A nanobody against a CBM20 domain-containing protein, one replacement at a time

The target is a CBM20 domain-containing protein from an unclassified Corynebacterium, and the sequence shown may be one domain of it.

Target: MSLGAQFPTLKEANSQDFVKIQLNLALNEPTKVYYTVQAEGVWEKREDSPQFDLGTWETFVCDIALPQLFAVCKYEQVALTRSRQLMHARFSLETESRFVGDIRQRLRSENA

Starting nanobody, numbered straight along the chain: QVQLVESGGGLVQPGGSLRLSCAASGFTVRDYEMAWFRQAPGKEREGVSWLAPYDGSTTYVDSVKDRFTISRHNANNTVYLQMNMLKPEDTAIYYCAATRWVFTERLEHGFQYWGQGTQVTVSS

Computed backbone of the complex, before any changes:
């Protein structure tokens, strides 16, 4: 099972009227991918919204956007596995938390 | 628009060295996770080494650890794979790959952009 996320840099997030973040969930056994599920969120910014700093960007990605995208991916995984009679893989809260920690570290290195 | 072009492959004797290059255009290599994959005849393509964006931390599969070194040169937008102490088992087509994704397992399905590959043959 693998998790992946794609998100803009802090500069890109501050240069656009919206933020787009993607989450990918793949069920794989060492080398073979059985299926993937991808969720995309688009968040529009209010006209007078303050720009992100590193702290508010980290909070938005890790504590707001990613939890919402995890929920979407889990829902879509249930629908996919039922319709195709596929093995349903479950994530522990520890696995999700570890991945979010990795994202937090990446965001800090991008802006160091 | 995005393009990755590998070079530096060839025929080399066991114990020899090669340096592969991956010239990137359409994006800045510093901003992307860069990787080398290889595919031996009759086998699935496998990851060899990975270079993280920005801080440049590196990861290697155990079979090439201490023999291969991934690096980048940001000024010429190029990634390298220095391969030392080459073995016949290293014979493969080597691919440069790039992604903006951050993922738990750095498998081939997570990489967005791919070069066409360069052949490395280790034979006496």
């Amino acid at each position: 099972m693998s998790l992946g996320a794609q998100f803009p840099t802090l500069k890109e997030a501050n240069s656009q009227d919206f933020v787009k973040i993607q989450l990918n969930l793949a069920l794989n056994e060492p080398t073979k991918v059985y299926y993937t599920v991808q969720a995309e969120g688009v968040w529009e910014k209010r006209e007078d919204s303050p720009q992100f700093d590193l702290g508010t960007w980290e909070t938005f990605v890790c504590d707001i956007a990613l939890p919402q995208l995890f929920a979407v991916c889990k829902y879509e995984q249930v629908a996919l596995t039922r319709s195709r009679q596929l093995m349903h893989a479950r994530f522990s809260l520890e696995t999700e938390s570890r991945f979010v920690g990795d994202i937090r570290q990446r965001l800090r290195s991008e802006n160091a | 628009q995005v393009q990755l072009v590998e070079s530096g492959g060839g025929l080399v004797q066991p114990g020899g060295s090669l340096r592969l290059s991956c010239a990137a255009s359409g994006f800045t290599v510093r901003d992307y996770e860069m990787a080398w994959f290889r595919q031996a005849p009759g086998k699935e393509r496998e990851g060899v080494s990975w270079l993280a964006p920005y801080d440049g931390s590196t990861t290697y599969v155990d079979s090439v650890k201490d023999r291969f070194t991934i690096s980048r040169h940001n000024a010429n937008n190029t990634v390298y794979l220095q391969m030392n102490m080459l073995k016949p088992e290293d014979t493969a087509i080597y691919y440069c790959a790039a992604t903006r994704w951050v993922f738990t397992e750095r498998l081939e399905h997570g990489f967005q952009y791919w070069g066409q590959g360069t052949q490395v043959t280790v034979s006496s």

All the structures and binding outcomes below are computed by a model, not measured at the bench.

V102 sits in CDR3, the long loop that often does much of a nanobody's binding. It is a small, greasy residue. What happens in the mutant V102R, where a long, positively charged side chain takes its place?

Result: V102R is a far poorer predicted binder than the starting design, which stays the current lead. In the lead, V102 lies against the target's F7, I103 and R106, and its backbone pairs with the backbone of the target's A5. For R102 the model settles on no reliable placement, so its new contacts can't be described. A likely reason is charge: the replacement brings a positive side chain to a spot that already holds the target's positive R106.

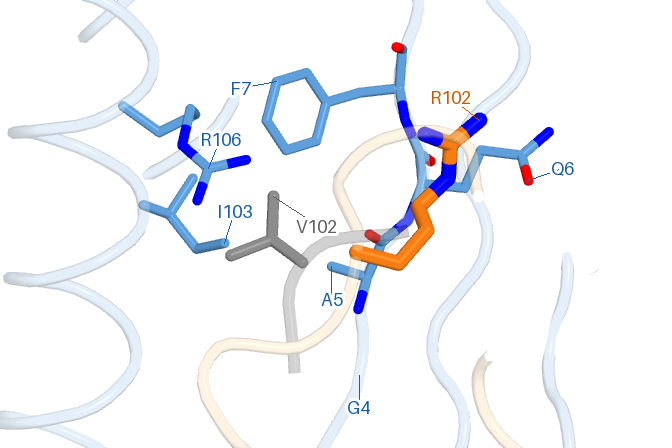
V102R, with the old side chain in gray, the new one in orange and the target's G4, A5, Q6, F7, I103 and R106 in blue. The close-ups each come from a single predicted structure, whose polar contacts are dashed; the description keeps to bonds found in a majority of the models.

Further along CDR3 is H109, with a polar, ring-shaped side chain. Does the mutant H109I, which swaps the ring for a branched, greasy chain, bind better or worse?

Result: Neither, as H109I is about as good a predicted binder as the current lead, and H109 is kept. H109 packs against the target's A26 and V33, while I109 keeps only V33. Nearby, the binder's L107 picks up a contact with the target's N28. Perhaps the greasier side chain makes up for touching less of the target.

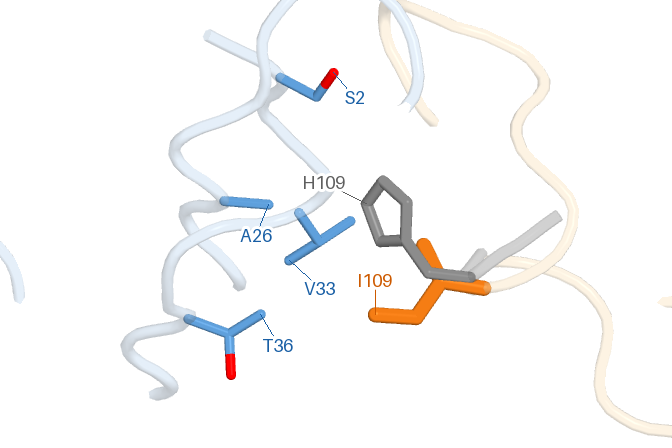
H109I beside the target's S2, A26, V33 and T36.

P53 belongs to CDR2, a different loop. Its side chain is compact and uncharged. What does a negative charge do here, in the mutant P53D?

Result: P53D is neither a better nor a poorer predicted binder to any clear degree, so P53 stays in the current lead. P53 packs against the target's R106, and D53 forms a salt bridge with that same residue. Y54 also gains contacts with the target's R106 and S109, while the binder's R100 trades its salt bridge with the target's E110 for one with E12. Opposite charges attract, but each must give up water to meet, which may be why the new salt bridge brings no visible gain.

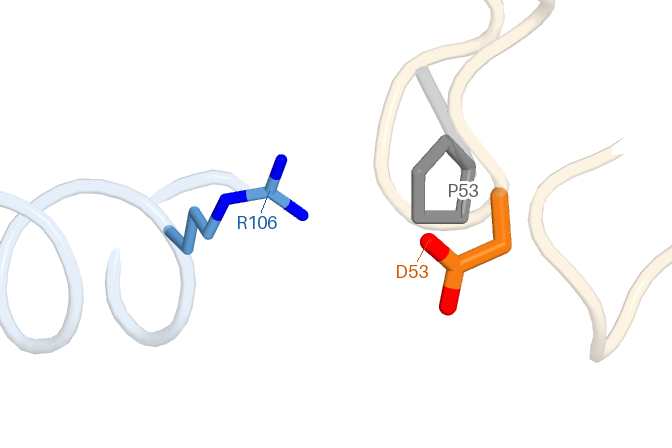
P53D beside the target's R106.

Back to position 109 in CDR3, where the current lead still has H109. What if the replacement is a larger, fully greasy aromatic ring, as in the mutant H109F?

Result: H109F is a better predicted binder, and F109 is carried forward in the new current lead. It touches the same two target residues as H109 did, A26 and V33. Elsewhere, the binder's E105 gains an H-bond to the target's S2. The probable reason is that a greasy ring suits the greasy surface of A26 and V33 better than a polar one.

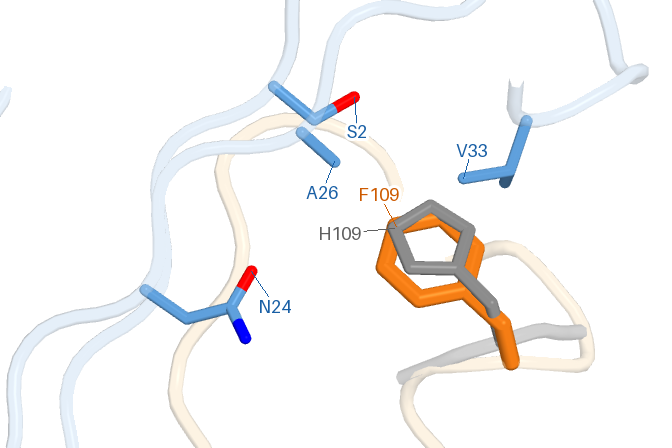
H109F beside the target's S2, N24, A26 and V33.

With F109 now in place, how much does the ring itself matter? The mutant F109V keeps the position greasy but makes the side chain much smaller.

Result: Compared with the current lead, F109V is a far poorer predicted binder, and F109 stays. V109 still reaches the target's V33 but no longer packs on A26. Other contacts go too: F103 with the target's N24, L107 with T31, and the H-bond from Q112 to Q6. The binder's R100 also ends up near the target's R106, which has the same charge. Size is the likely root of it, with V109 too small to fill the space the ring held.

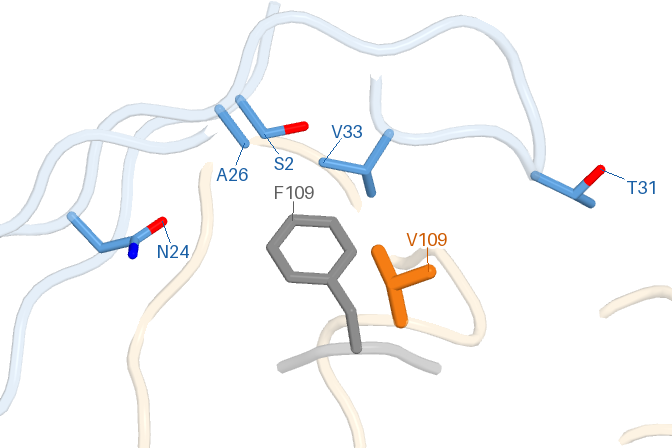
F109V beside the target's S2, N24, A26, T31 and V33.

Y54 in CDR2 has an aromatic ring with a hydroxyl group at its tip. The mutant Y54F removes only that hydroxyl. Is it missed?

Result: Hardly, since Y54F is on a par with the current lead as a predicted binder, and Y54 is kept. Y54 packs on the target's S109 and E110, and F54 keeps only the contact with E110. The ring remains, so the hydroxyl probably adds little here.

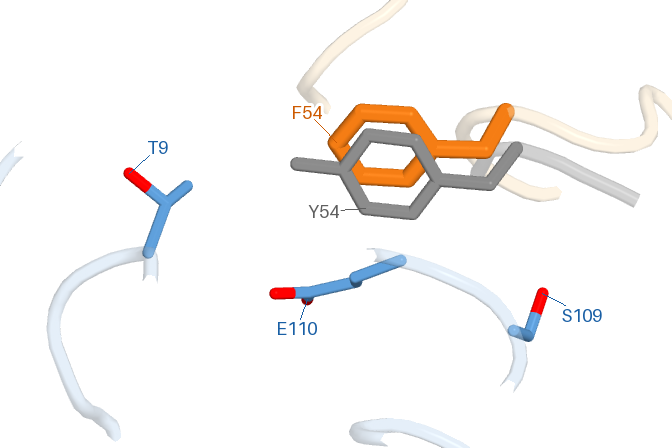
Y54F beside the target's T9, S109 and E110.

F103 is another aromatic residue of CDR3, close to V102. What becomes of the design in the mutant F103P, where a small, rigid ring replaces a large, flat one?

Result: F103P is a far poorer predicted binder, so the current lead keeps F103. There, F103 packs on the target's L3, G4 and N24. The model gives no trustworthy position for P103, so what it touches is unknown. The loss of a large aromatic surface is a reasonable explanation.

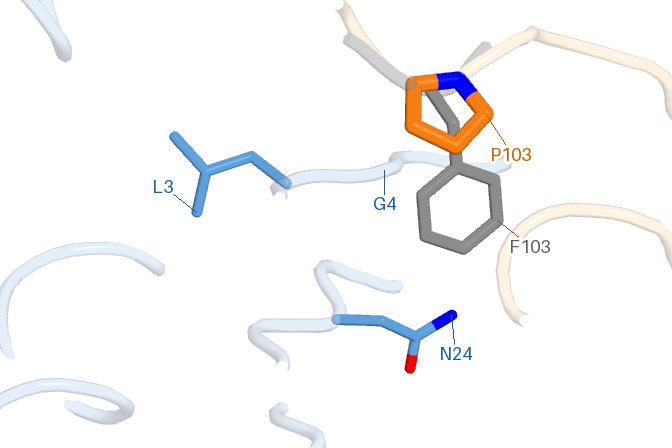
F103P beside the target's L3, G4 and N24.

G110 follows F109 in CDR3 and has no side chain at all. What does the mutant G110W do, putting the largest natural side chain at that point?

Result: G110W is a better predicted binder, and W110 joins F109 in the new current lead. G110 has no lasting contact with the target. W110 packs on the target's S2, L3, G4 and N24 and forms an H-bond to S2. Around it, the binder's E33 gains a salt bridge with the target's R106, while T104 and the backbone of E105 each gain an H-bond to S2. There is a price: W101 loses its contact with the target's Q38, and F103 no longer packs firmly on L3 and G4. The likely benefit is the broad aromatic surface that W110 adds where there was none.

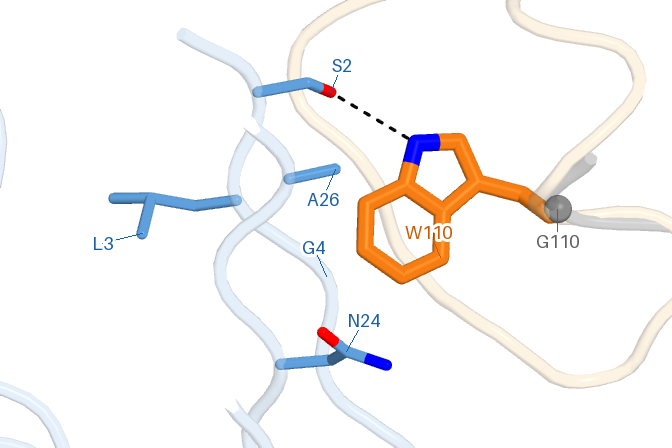
G110W beside the target's S2, L3, G4, N24 and A26.

F103 now has W110 as company in the loop. Would a hydroxyl on its ring help, as in the mutant F103Y?

Result: It makes no clear difference, and F103Y is a predicted binder of about the same quality as the current lead, which keeps F103. Both F103 and Y103 make only light contact with the target's L3, G4 and F99. The salt bridge between the binder's E33 and the target's R106 disappears, without visible cost. A side chain that touches so little probably has little to gain from one more polar group.

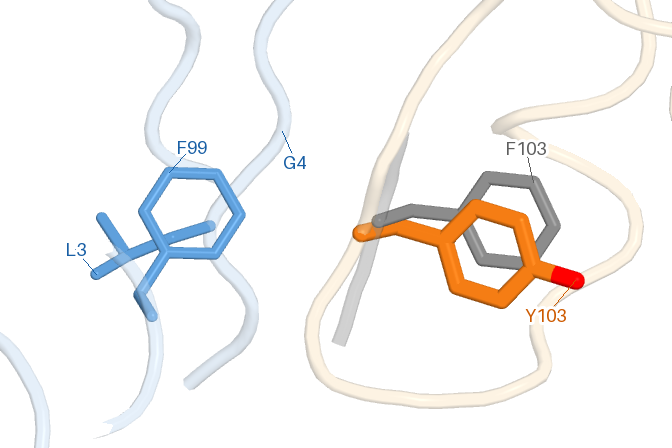
F103Y beside the target's L3, G4 and F99.

E105 in CDR3 carries a negative charge. Can the loop do without it, in the mutant E105I with its greasy side chain?

Result: It seems so, because E105I matches the current lead as a predicted binder, though E105 is retained. E105 packs on the target's S2, bonds to S2 through its own backbone, and has an H-bond to N28. I105 keeps both contacts with S2 and loses the bond to N28. The backbone bond doesn't depend on the side chain's charge, which may be why the replacement is tolerated.

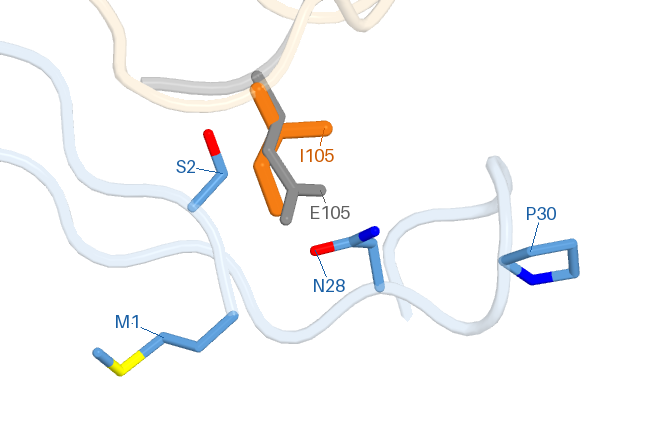
E105I beside the target's M1, S2, N28 and P30.

R100 stands near the start of CDR3. The mutant R100K keeps the positive charge but changes the group that carries it. Is charge alone enough?

Result: R100K is about as good a predicted binder as the current lead, and R100 remains. The contacts, however, change a good deal. The side chain of R100 bonds to the backbone of the target's F7 and forms a salt bridge with E110. K100 has neither, only light contact with A5, Q6, T9 and R106. The R100 bonds therefore seem to carry little weight in the prediction, perhaps because charged groups also bond well with water.

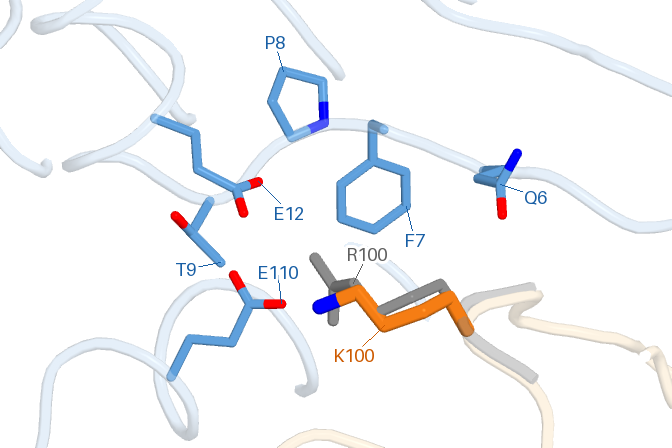
R100K beside the target's Q6, F7, P8, T9, E12 and E110.

The mutant F103P returns, this time made in the current lead with both F109 and W110. Does the proline fare as it did before W110 was there?

Result: No, this time F103P is a predicted binder about equal to the current lead, which still keeps F103. Here F103 only brushes the target's L3, G4 and F99, and P103 brushes L3 and G4. The backbone bond from E105 to S2 is lost. A fair inference is that W110 now covers L3, G4 and N24, the residues F103 packed on earlier, so less depends on the ring at 103.

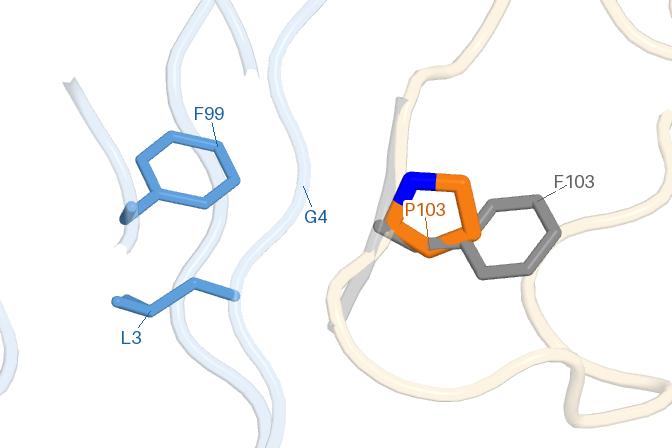
F103P, made with W110 present, beside the target's L3, G4 and F99.

L107 has a flexible, greasy side chain in CDR3. What follows from the mutant L107P, with its shorter, stiffer one?

Result: L107P is a poorer predicted binder, and the current lead holds on to L107. L107 packs on the target's N28 and T31, whereas P107 has no lasting contact with the target. E105 also loses its H-bond to N28, and R100 gains a salt bridge with the target's E12. Since E105I lost that same bond to N28 at no clear cost, the missing greasy contact of L107 is the likelier cause.

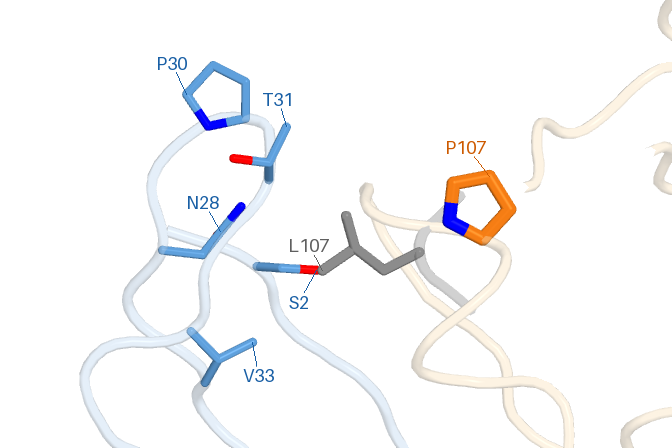
L107P beside the target's S2, N28, P30, T31 and V33.

Y54 in CDR2 comes up for another replacement. The mutant Y54E exchanges the aromatic ring for a negative charge, on a side of the target that has negative residues of its own. Does that hurt?

Result: Not noticeably, as Y54E and the current lead are about equal as predicted binders, and Y54 stays. Both Y54 and E54 pack on the target's E110. Like charges side by side would be expected to repel, and the contacts alone don't explain why no penalty appears.

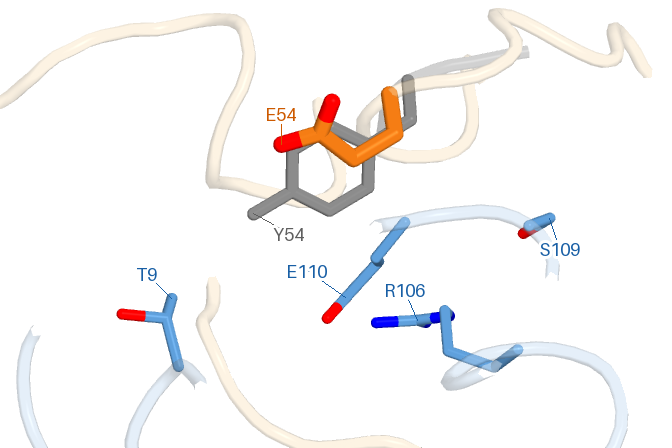
Y54E beside the target's T9, R106, S109 and E110.

What if position 54 has neither ring nor charge? The mutant Y54I puts a branched, greasy side chain there.

Result: Y54I is again no clear step up or down as a predicted binder, so Y54 is kept in the current lead. I54 touches the target's E110, just as Y54 does. Elsewhere, R100 gains a salt bridge with the target's E12 and E33 loses its own with R106. With a single contact before and after, the position probably has a small share in binding.

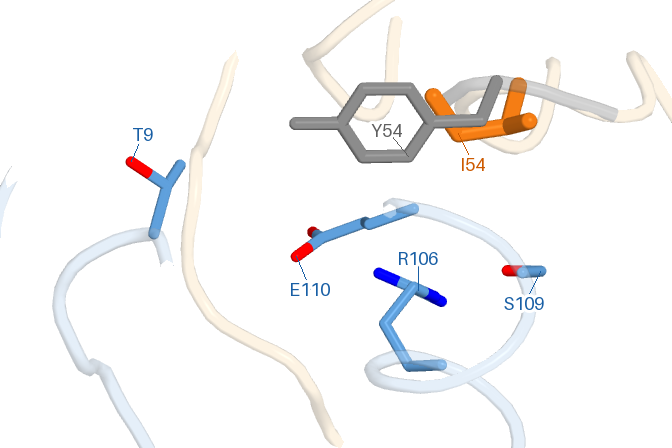
Y54I beside the target's T9, R106, S109 and E110.

At position 100, K kept the positive charge. The mutant R100E reverses it, close to the target's E12 and E110. Does the sign of the charge matter?

Result: Apparently not much, for R100E is about level with the current lead as a predicted binder, and R100 is retained. The bond to the backbone of the target's F7 and the salt bridge with E110 both go. E100 instead packs on the target's Q6 and forms an H-bond to it, and W110 gains a contact with A26. The new polar contact with Q6 may offset the ones that are lost.

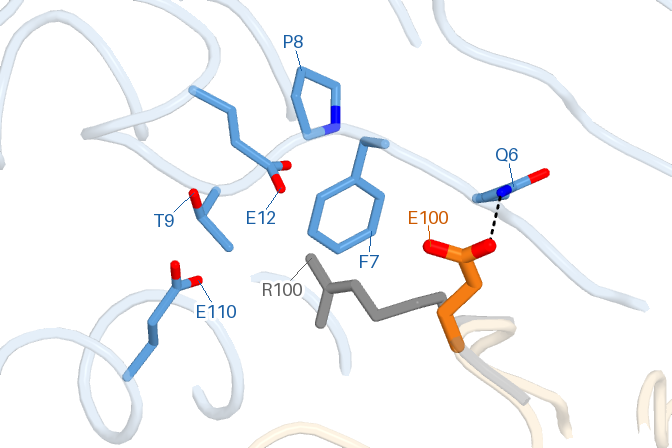
R100E beside the target's Q6, F7, P8, T9, E12 and E110.

P53 in CDR2 also gets another replacement. The mutant P53S brings in a small, polar side chain without a charge. Does it do better than proline?

Result: P53S is a predicted binder of much the same quality as the current lead, and P53 stays. P53 packs on the target's R106, and S53 forms an H-bond to it. One modest contact replaces another, which probably explains the even outcome.

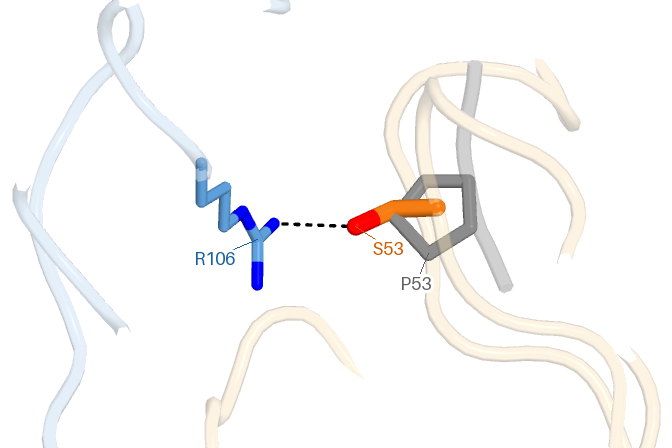
P53S beside the target's R106.

The best design overall is therefore the starting nanobody with two replacements, H109F and G110W. It is a far better predicted binder than the start.

Final nanobody: QVQLVESGGGLVQPGGSLRLSCAASGFTVRDYEMAWFRQAPGKEREGVSWLAPYDGSTTYVDSVKDRFTISRHNANNTVYLQMNMLKPEDTAIYYCAATRWVFTERLEFWFQYWGQGTQVTVSS

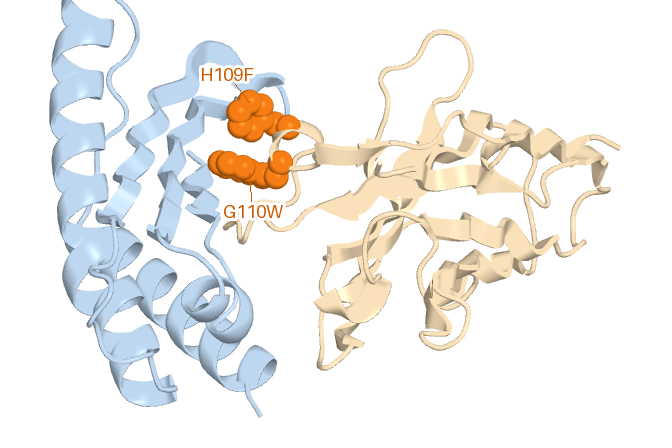
The whole final complex, with the target in pale blue, the binder in pale orange, and the side chains that differ from the start, F109 and W110, as orange spheres.

What does this target want from a binder? The predictions favor a CDR3 that lays greasy and aromatic side chains on the target. At 109 they favor a large, greasy ring against the target's A26 and V33: F is better than H, I is about equal to H, and V is far poorer than F. At 110 they favor W, which covers the target's S2, L3, G4 and N24, though other contacts shifted when it came in and may share the credit. At 107, L is worth keeping for its contact with N28 and T31, and P is best avoided. At 102, a small, greasy residue fits beside F7, I103 and R106, and a long, positive one is best avoided, though R is the only replacement tried.

Position 103 depends on its surroundings. Without W110, the predictions favor keeping F over P; with W110, F, Y and P are about equal. Positions 53, 54, 100 and 105 accept every replacement tried with no clear change, even where a salt bridge or H-bond is won or lost. They may be good places to adjust other properties, but the predictions don't favor relying on them for stronger binding. W101 and T104 touch several target residues, but neither was changed, so their importance remains open.